# Side-chain swaps in a minibinder for a methyltransferase DNA-binding domain

The target is an Acidobacteriota protein containing a methylated-DNA-[protein]-cysteine S-methyltransferase DNA-binding domain. Its site spans helices and loops, mixing positively charged side chains with aromatic rings, alanines and glycines.

Target sequence: MPTEPAAHKTVMRKRILAAIRTIPYGKVSTYGAIGRAAGFPGAARQVAWTLHRSFGLPWHRVVGAGGEIKLRGDSAIEQRLRLEAEGVTFSGRRVDMRRHEFKVPRTGATRKSKGRRKRTKRPPTSVRD

Starting binder, 79 residues: QDYKNMSEKEMKKEISFIIDLFKNGNPSKKEVKKYAEIYDNIAYEHPESDFVKEQSEKYDEVEDKYIAIILEMFQEEEQ

Backbone model:
């Protein structure tokens, strides 16, 4: 298999996946910033790969540098429409990053004190409906 | 390739070469794939390196020119 060493890239992809999931409604992050926040500077390609191979991620909230949509064709149109439906504004072809860029926090994957279980995976129904 | 045991001098040389290639060169699609993978492996094995951290935004800027091509190559490899 060409570019996918199994074990050591799995941890990276899990952290990247977790970082992508933190991007809230109405916000965007760049491929590079997600990699850096996950602890892997220079891993923008791996972020793109993770999005390509995964389902259920907010892929539309990931953009290129300066807010540029990097997808092509129908996927680019869909990305813009989804972002606009979330209230994201554009300056020309680029997301207004001053208003909409989200600074992805360091993932909690390395927090091991007390071995806390994942009871905060989702707020415990405070916004449940 | 043994990226984990790469010396700092070797790492700086390779990262600088890759950034220059993407910024000032005209890499083929195969070269983009090759050197982006090499960069990823170095950065993966040395996330604590100050040099890797300092260069990451510059690398992201120059690699960004090729993200659309990289996405297309992912689709081509899956066929």
């Amino acid at each position: 298999m060409p570019t996918e060493p199994a074990a050591h890239k799995t941890v990276m992809r899990k952290r990247i996946l977790a970082a992508i999931r933190t991007i809230p409604y109405g916000k965007v992050s760049t491929y590079g910033a997600i990699g850096r926040a996950a602890g892997f500077p220079g891993a923008a390609r791996q972020v793109a790969w993770t999005l390509h191979r995964s389902f259920g991620l907010p892929w539309h909230r990931v953009v290129g540098a300066g807010g540029e949509i990097k997808l092509r064709g129908d996927s680019a149109i869909e990305q813009r429409l989804r972002l606009e439906a979330e209230g994201v504004t554009f300056s020309g072809r680029r997301v207004d990053m001053r208003r909409h860029e989200f600074k992805v926090p360091r993932t909690g994957a390395t927090r091991k004190s007390k071995g806390r279980r994942k009871r905060t995976k989702r707020p415990p129904t405070s916004v449940r409906d | 390739q043994d990226y984990k045991n790469m010396s700092e001098k070797e790492m700086k040389k390779e990262i600088s070469f890759i950034i220059d290639l993407f910024k000032n060169g005209n890499p083929s699609k195969k070269e983009v794939k090759k050197y982006a993978e090499i960069y990823d492996n170095i950065a993966y094995e040395h996330p604590e390196s100050d040099f890797v951290k300092e260069q990451s935004e510059k690398y992201d800027e120059v690699e960004d020119k090729y993200i659309a091509i990289i996405l297309e190559m992912f689709q081509e490899e899956e066929q």

All structures and outcomes here are model predictions, so experiments might show something different. Each variant is made from, and compared with, the best design so far, called the baseline.

## Y44D

Binder Y44, in helix 2, rests against target H8, M12 and F40 and hydrogen-bonds to the H8 backbone. What does aspartate do here?

The modelled interaction gets weaker, and tyrosine stays. The variant cannot be placed reliably, probably because a short, charged group covers this largely nonpolar patch poorly.

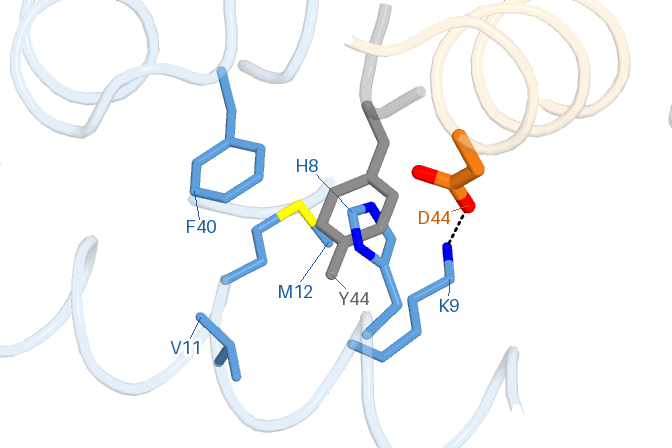
Y44D, with the old side chain gray, the new one orange, and target residues including H8, M12 and F40 blue. These views use one predicted model apiece and draw its polar contacts as dashes; the text counts only contacts that most of the models share.

## L71I

In helix 4, binder L71 only grazes target Y31, A48, K70 and L71. How does isoleucine compare?

It brings a predicted gain and joins the baseline. Isoleucine packs against the target's own L71, perhaps because branching nearer the backbone fits this spot better.

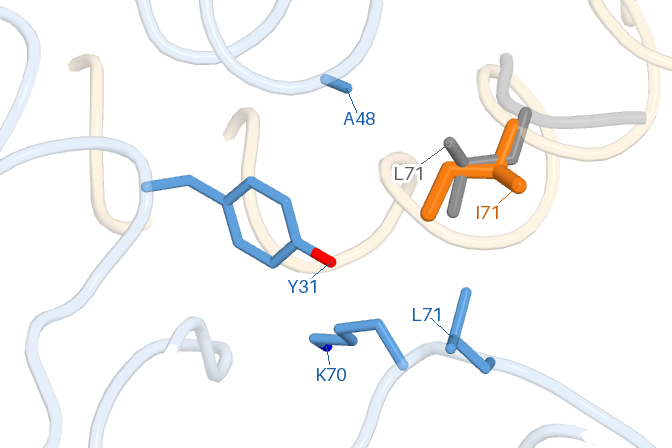
Binder swap L71I beside target Y31, A48, K70 and L71.

## Y44D and E78Y

Binder Y44 covers target H8, M12 and F40, while E78 in helix 4 leans on target H52. What if they become aspartate and tyrosine?

The predicted loss is large, and neither swap is kept. No dependable binding arrangement emerges. Removing the ring at 44 plausibly contributes, as it does alone.

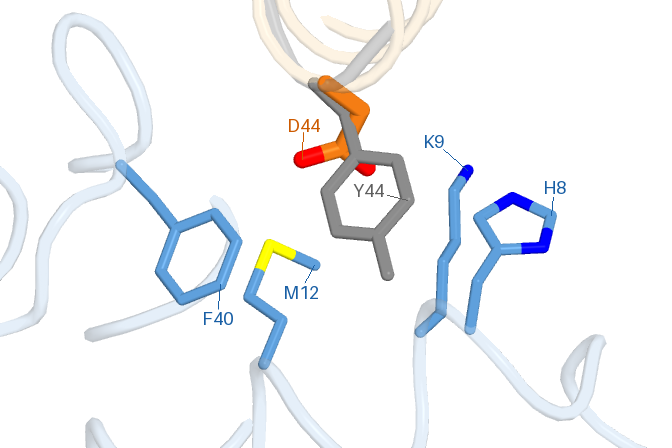
Y44D near target H8, K9, M12 and F40, with the variant laid onto the earlier design's pose.

## E37F and Q75E

Binder E37 in helix 2 lies against target R45, and Q75 in helix 4 brushes target H52. How do phenylalanine and glutamate fare in their places?

The modelled interaction gets much weaker, so the baseline stands. The binder's placement is uncertain. Losing a negative charge near target R45 may matter, but the swaps cannot be judged separately.

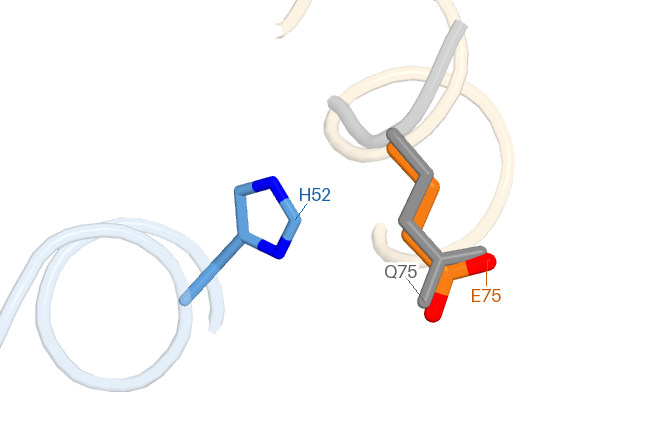
Q75E beside target H52.

## E48S and F74S

Binder loop residue E48 skims target R111 and K112, while F74 in helix 4 sits against target A48, W49 and H52. What happens with serine at both?

The pair gives a predicted loss and is dropped. The binder shifts: S74 meets target W49 and R53, with a backbone hydrogen bond to the latter, and S48 has no lasting partner. Binder Y44 also loses its bond to target H8 and its packing on M12. Serine may be too small for the aromatic patch, though neither swap is isolated.

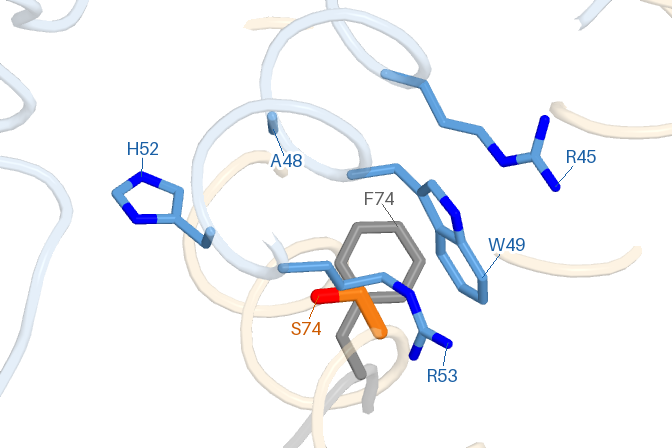
F74S among target A48, W49, H52 and R53.

## A36G and F74M

Binder A36 in helix 2 hardly reaches target R45, and binder F74 covers target A48, W49 and H52. What do glycine and methionine change?

The modelled interaction gets stronger, and both swaps are carried forward. M74 keeps the same partners, G36 still only grazes target R45, and binder E57 comes off target R36. Flexible methionine may settle better against the rings, but the contacts do not show which swap helps.

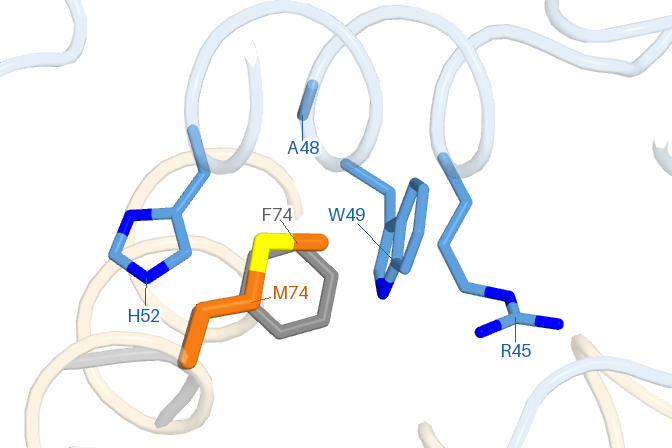
F74M with target R45, A48, W49 and H52.

## E78Y

Binder E78 rests on target H52. What does tyrosine do here on its own?

The result is a predicted loss, so glutamate remains. Y78 finds no stable contact, and although new contacts form elsewhere, binder Y44 loses its bond to target H8. Glutamate may be the better polar partner for target H52.

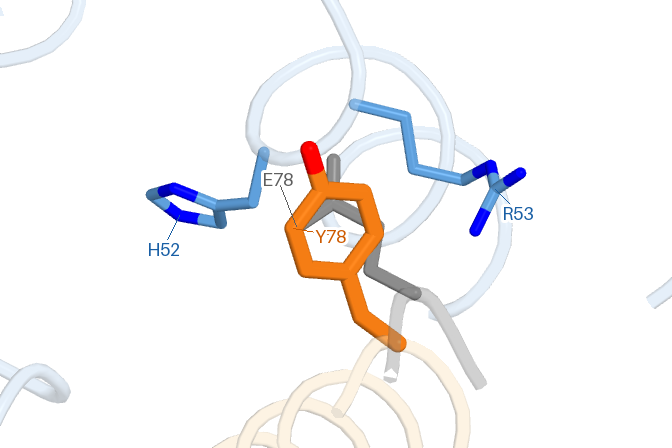
E78Y near target H52 and R53.

## D64L

Binder D64 in helix 4 touches target G64 and A65, makes backbone hydrogen bonds with A65 and K70, and forms a salt bridge with K70. It also lies near the like-charged target E68. How does leucine do?

It causes a large predicted loss and is set aside, with no reliable placement for the binder. Leucine can supply neither the salt bridge nor a side-chain hydrogen bond, which likely outweighs any relief from repulsion.

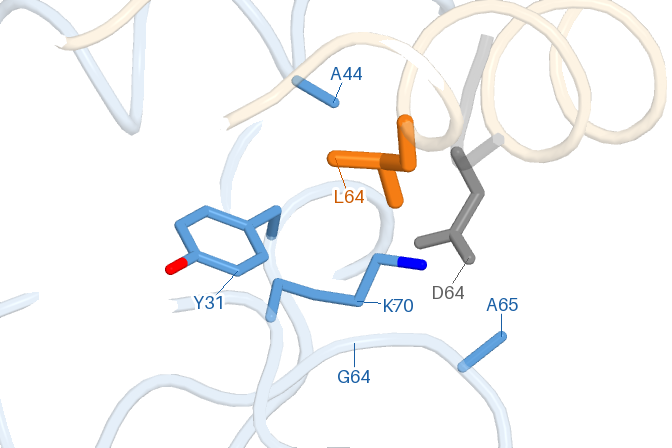
D64L beside target G64, A65 and K70.

## E77M

Binder E77, in helix 4, has no consistent target partner. Does methionine make a difference?

The modelled interaction weakens, and E77 stays. Methionine finds no partner either, and the bond from binder Y44 to target H8 disappears. Local contacts do not explain the result.

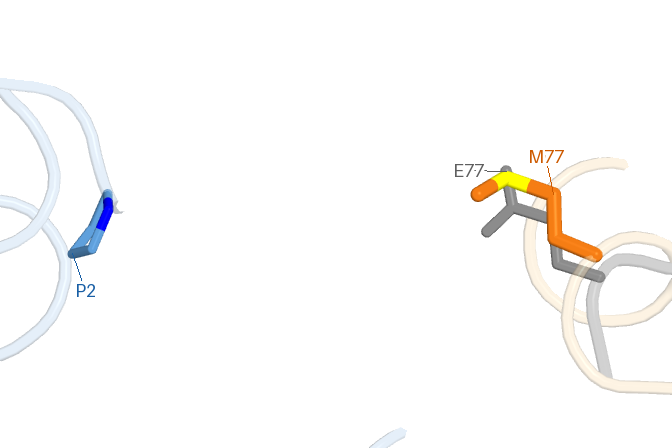
E77M with target P2.

## Q75T

Binder Q75 makes only glancing contact with target H52. What about threonine?

The modelled interaction is essentially unchanged, and the baseline keeps glutamine. Threonine touches the histidine just as lightly, suggesting that neither side chain contributes much.

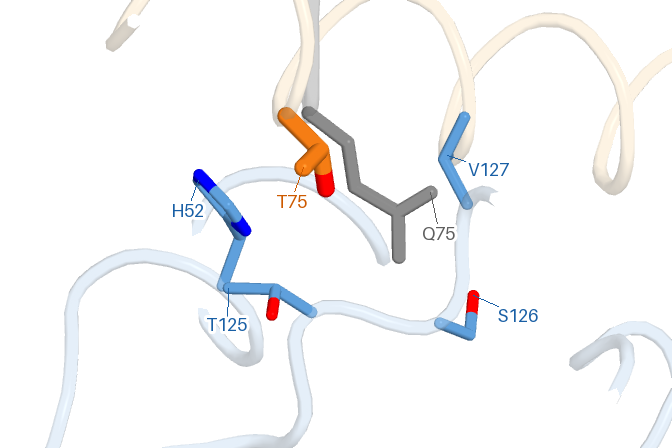
Q75T near target H52, T125, S126 and V127.

## E37A and D40Q

In helix 2, binder E37 leans on target R45, while D40 forms a salt bridge with that arginine and a hydrogen bond with target Q46. What if both acids become neutral?

The prediction holds about level, and the pair is not adopted. In a shifted pose, A37 only brushes target R45, while Q40 meets target G42 and hydrogen-bonds to R45 and Q46. These bonds may offset the missing salt bridge.

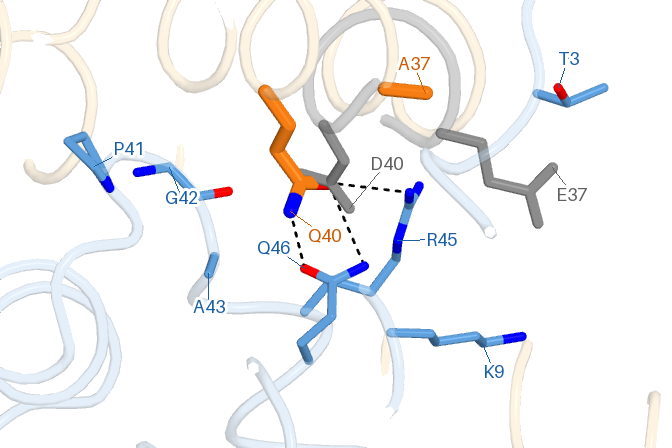
D40Q and E37A near target G42, R45 and Q46.

## Y59H

Binder Y59, in the loop before helix 4, lies against target G42. What follows from a swap to histidine?

A predicted gain follows, and H59 enters the baseline. It has no persistent target contact itself, but the binder repositions: its G36 gains a backbone hydrogen bond with target R45, its D40 packs against that arginine, and its A43 meets target G42. Binder D64 loses packing on target A65 but moves clear of target E68. The smaller ring may help indirectly by allowing this fit.

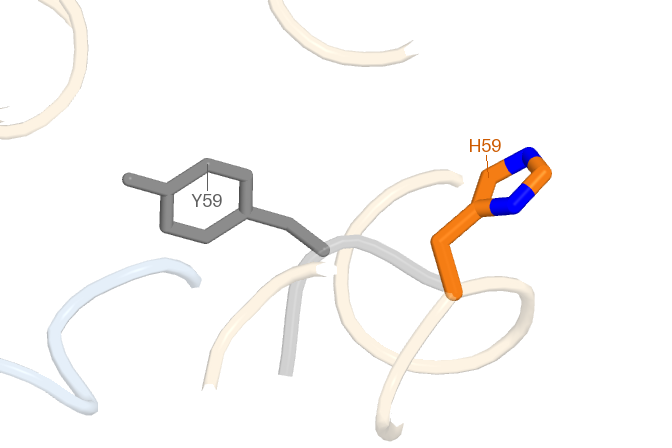
Y59H, with the old binder laid onto the new pose and no target residue near enough to draw.

## E63D and A68L

In helix 4, binder E63 contacts target G42 and A44 and hydrogen-bonds to the A44 backbone, while binder A68 touches target R72. How do a shorter acid and a larger nonpolar group fare?

The modelled interaction becomes far weaker, and both are discarded. D63 still touches target A44 but loses the hydrogen bond and the G42 contact, while L68 stays on target R72. Aspartate may lack the reach, though leucine's bulk could also matter.

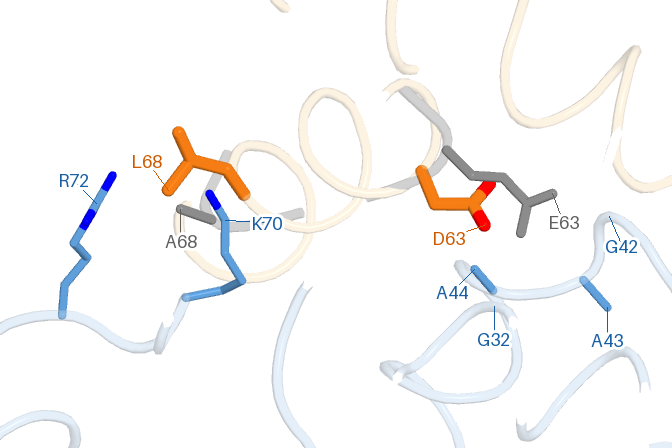
E63D and A68L with target G42, A44, K70 and R72.

## Y44T

Binder Y44 spans target H8, M12 and F40 and bonds to the H8 backbone. How does threonine behave here?

It yields a predicted loss, leaving tyrosine in place. T44 retains only target M12. Taken with the aspartate result, this suggests the patch needs a large side chain, and being uncharged is not enough.

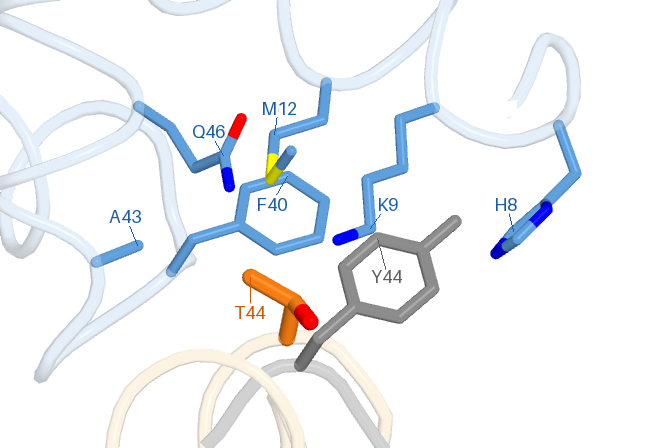
Y44T beside target H8, M12 and F40.

## E45V

Binder E45, in helix 2, makes no sustained contact with the target. What does valine bring?

The predicted loss is large, so E45 is retained. Valine also lacks a partner, but the binder shifts, and its G36, E63 and D64 lose backbone hydrogen bonds with target R45, A44 and K70, respectively. Valine is a poor helix former and may disturb helix 2, though the cause is unclear.

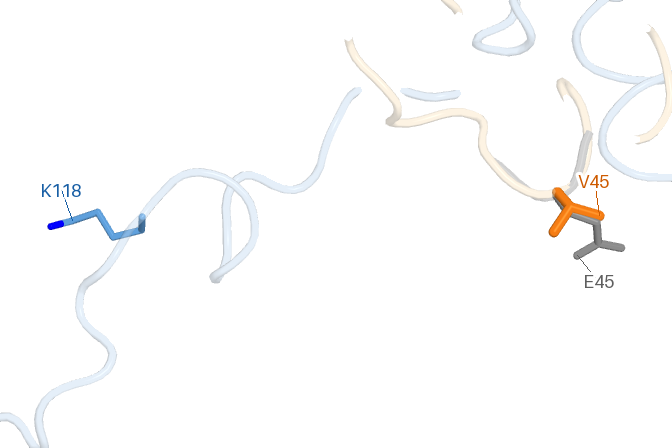
E45V with target K118.

## D60L

Binder D60, in helix 4, hydrogen-bonds to target T30, forms a salt bridge with R36 and touches A65. What is the effect of leucine?

The modelled interaction gets weaker, and aspartate stays. L60 keeps only the contact with target A65, and in the altered pose binder Y44 and S56 lose hydrogen bonds to target H8 and R36. Nonpolar packing apparently cannot replace the acid's polar links.

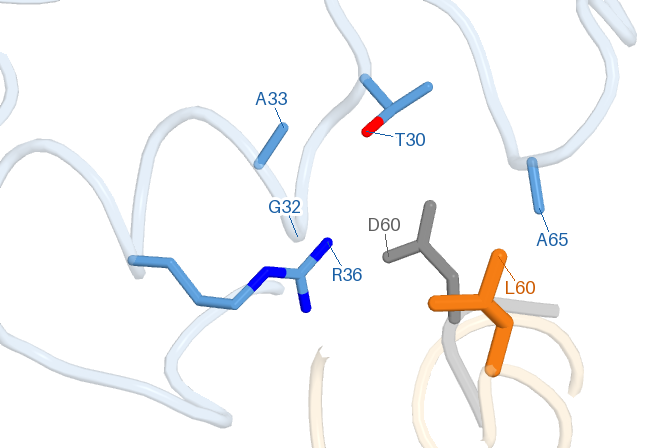
D60L among target T30, R36 and A65.

## The resulting design

The best design carries A36G, Y59H, L71I and F74M, a large predicted gain over the start.

Final sequence: QDYKNMSEKEMKKEISFIIDLFKNGNPSKKEVKKYGEIYDNIAYEHPESDFVKEQSEKHDEVEDKYIAIIIEMMQEEEQ

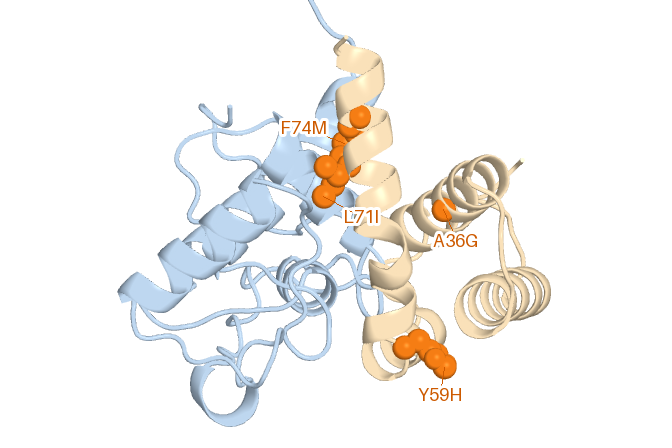
The final complex, with the target pale blue, the binder pale orange, and side chains that differ from the start as orange spheres.

## What does this target want from a binder?

The predictions favor acids along binder helix 4: D60 for target T30 and R36, D64 for target K70 and the A65 backbone, and probably the longer E63 for the target's A44 backbone. Binder position 40 suits a polar partner for target R45 and Q46, with glutamine tolerated alongside E37A.

Around these, they favor substantial packing groups: tyrosine at 44 against target H8, M12 and F40, and isoleucine over leucine at 71. Methionine at 74, against target W49 and H52, is favored together with glycine at 36. Binder S56, I67 and I70 also line the modelled interface but are never varied.

Swaps to avoid include small residues at 44, leucine at 60 or 64, and tyrosine at 78. Positions without steady contacts matter too: the predictions prefer histidine at 59, and glutamate over the nonpolar replacements tried at 45 and 77.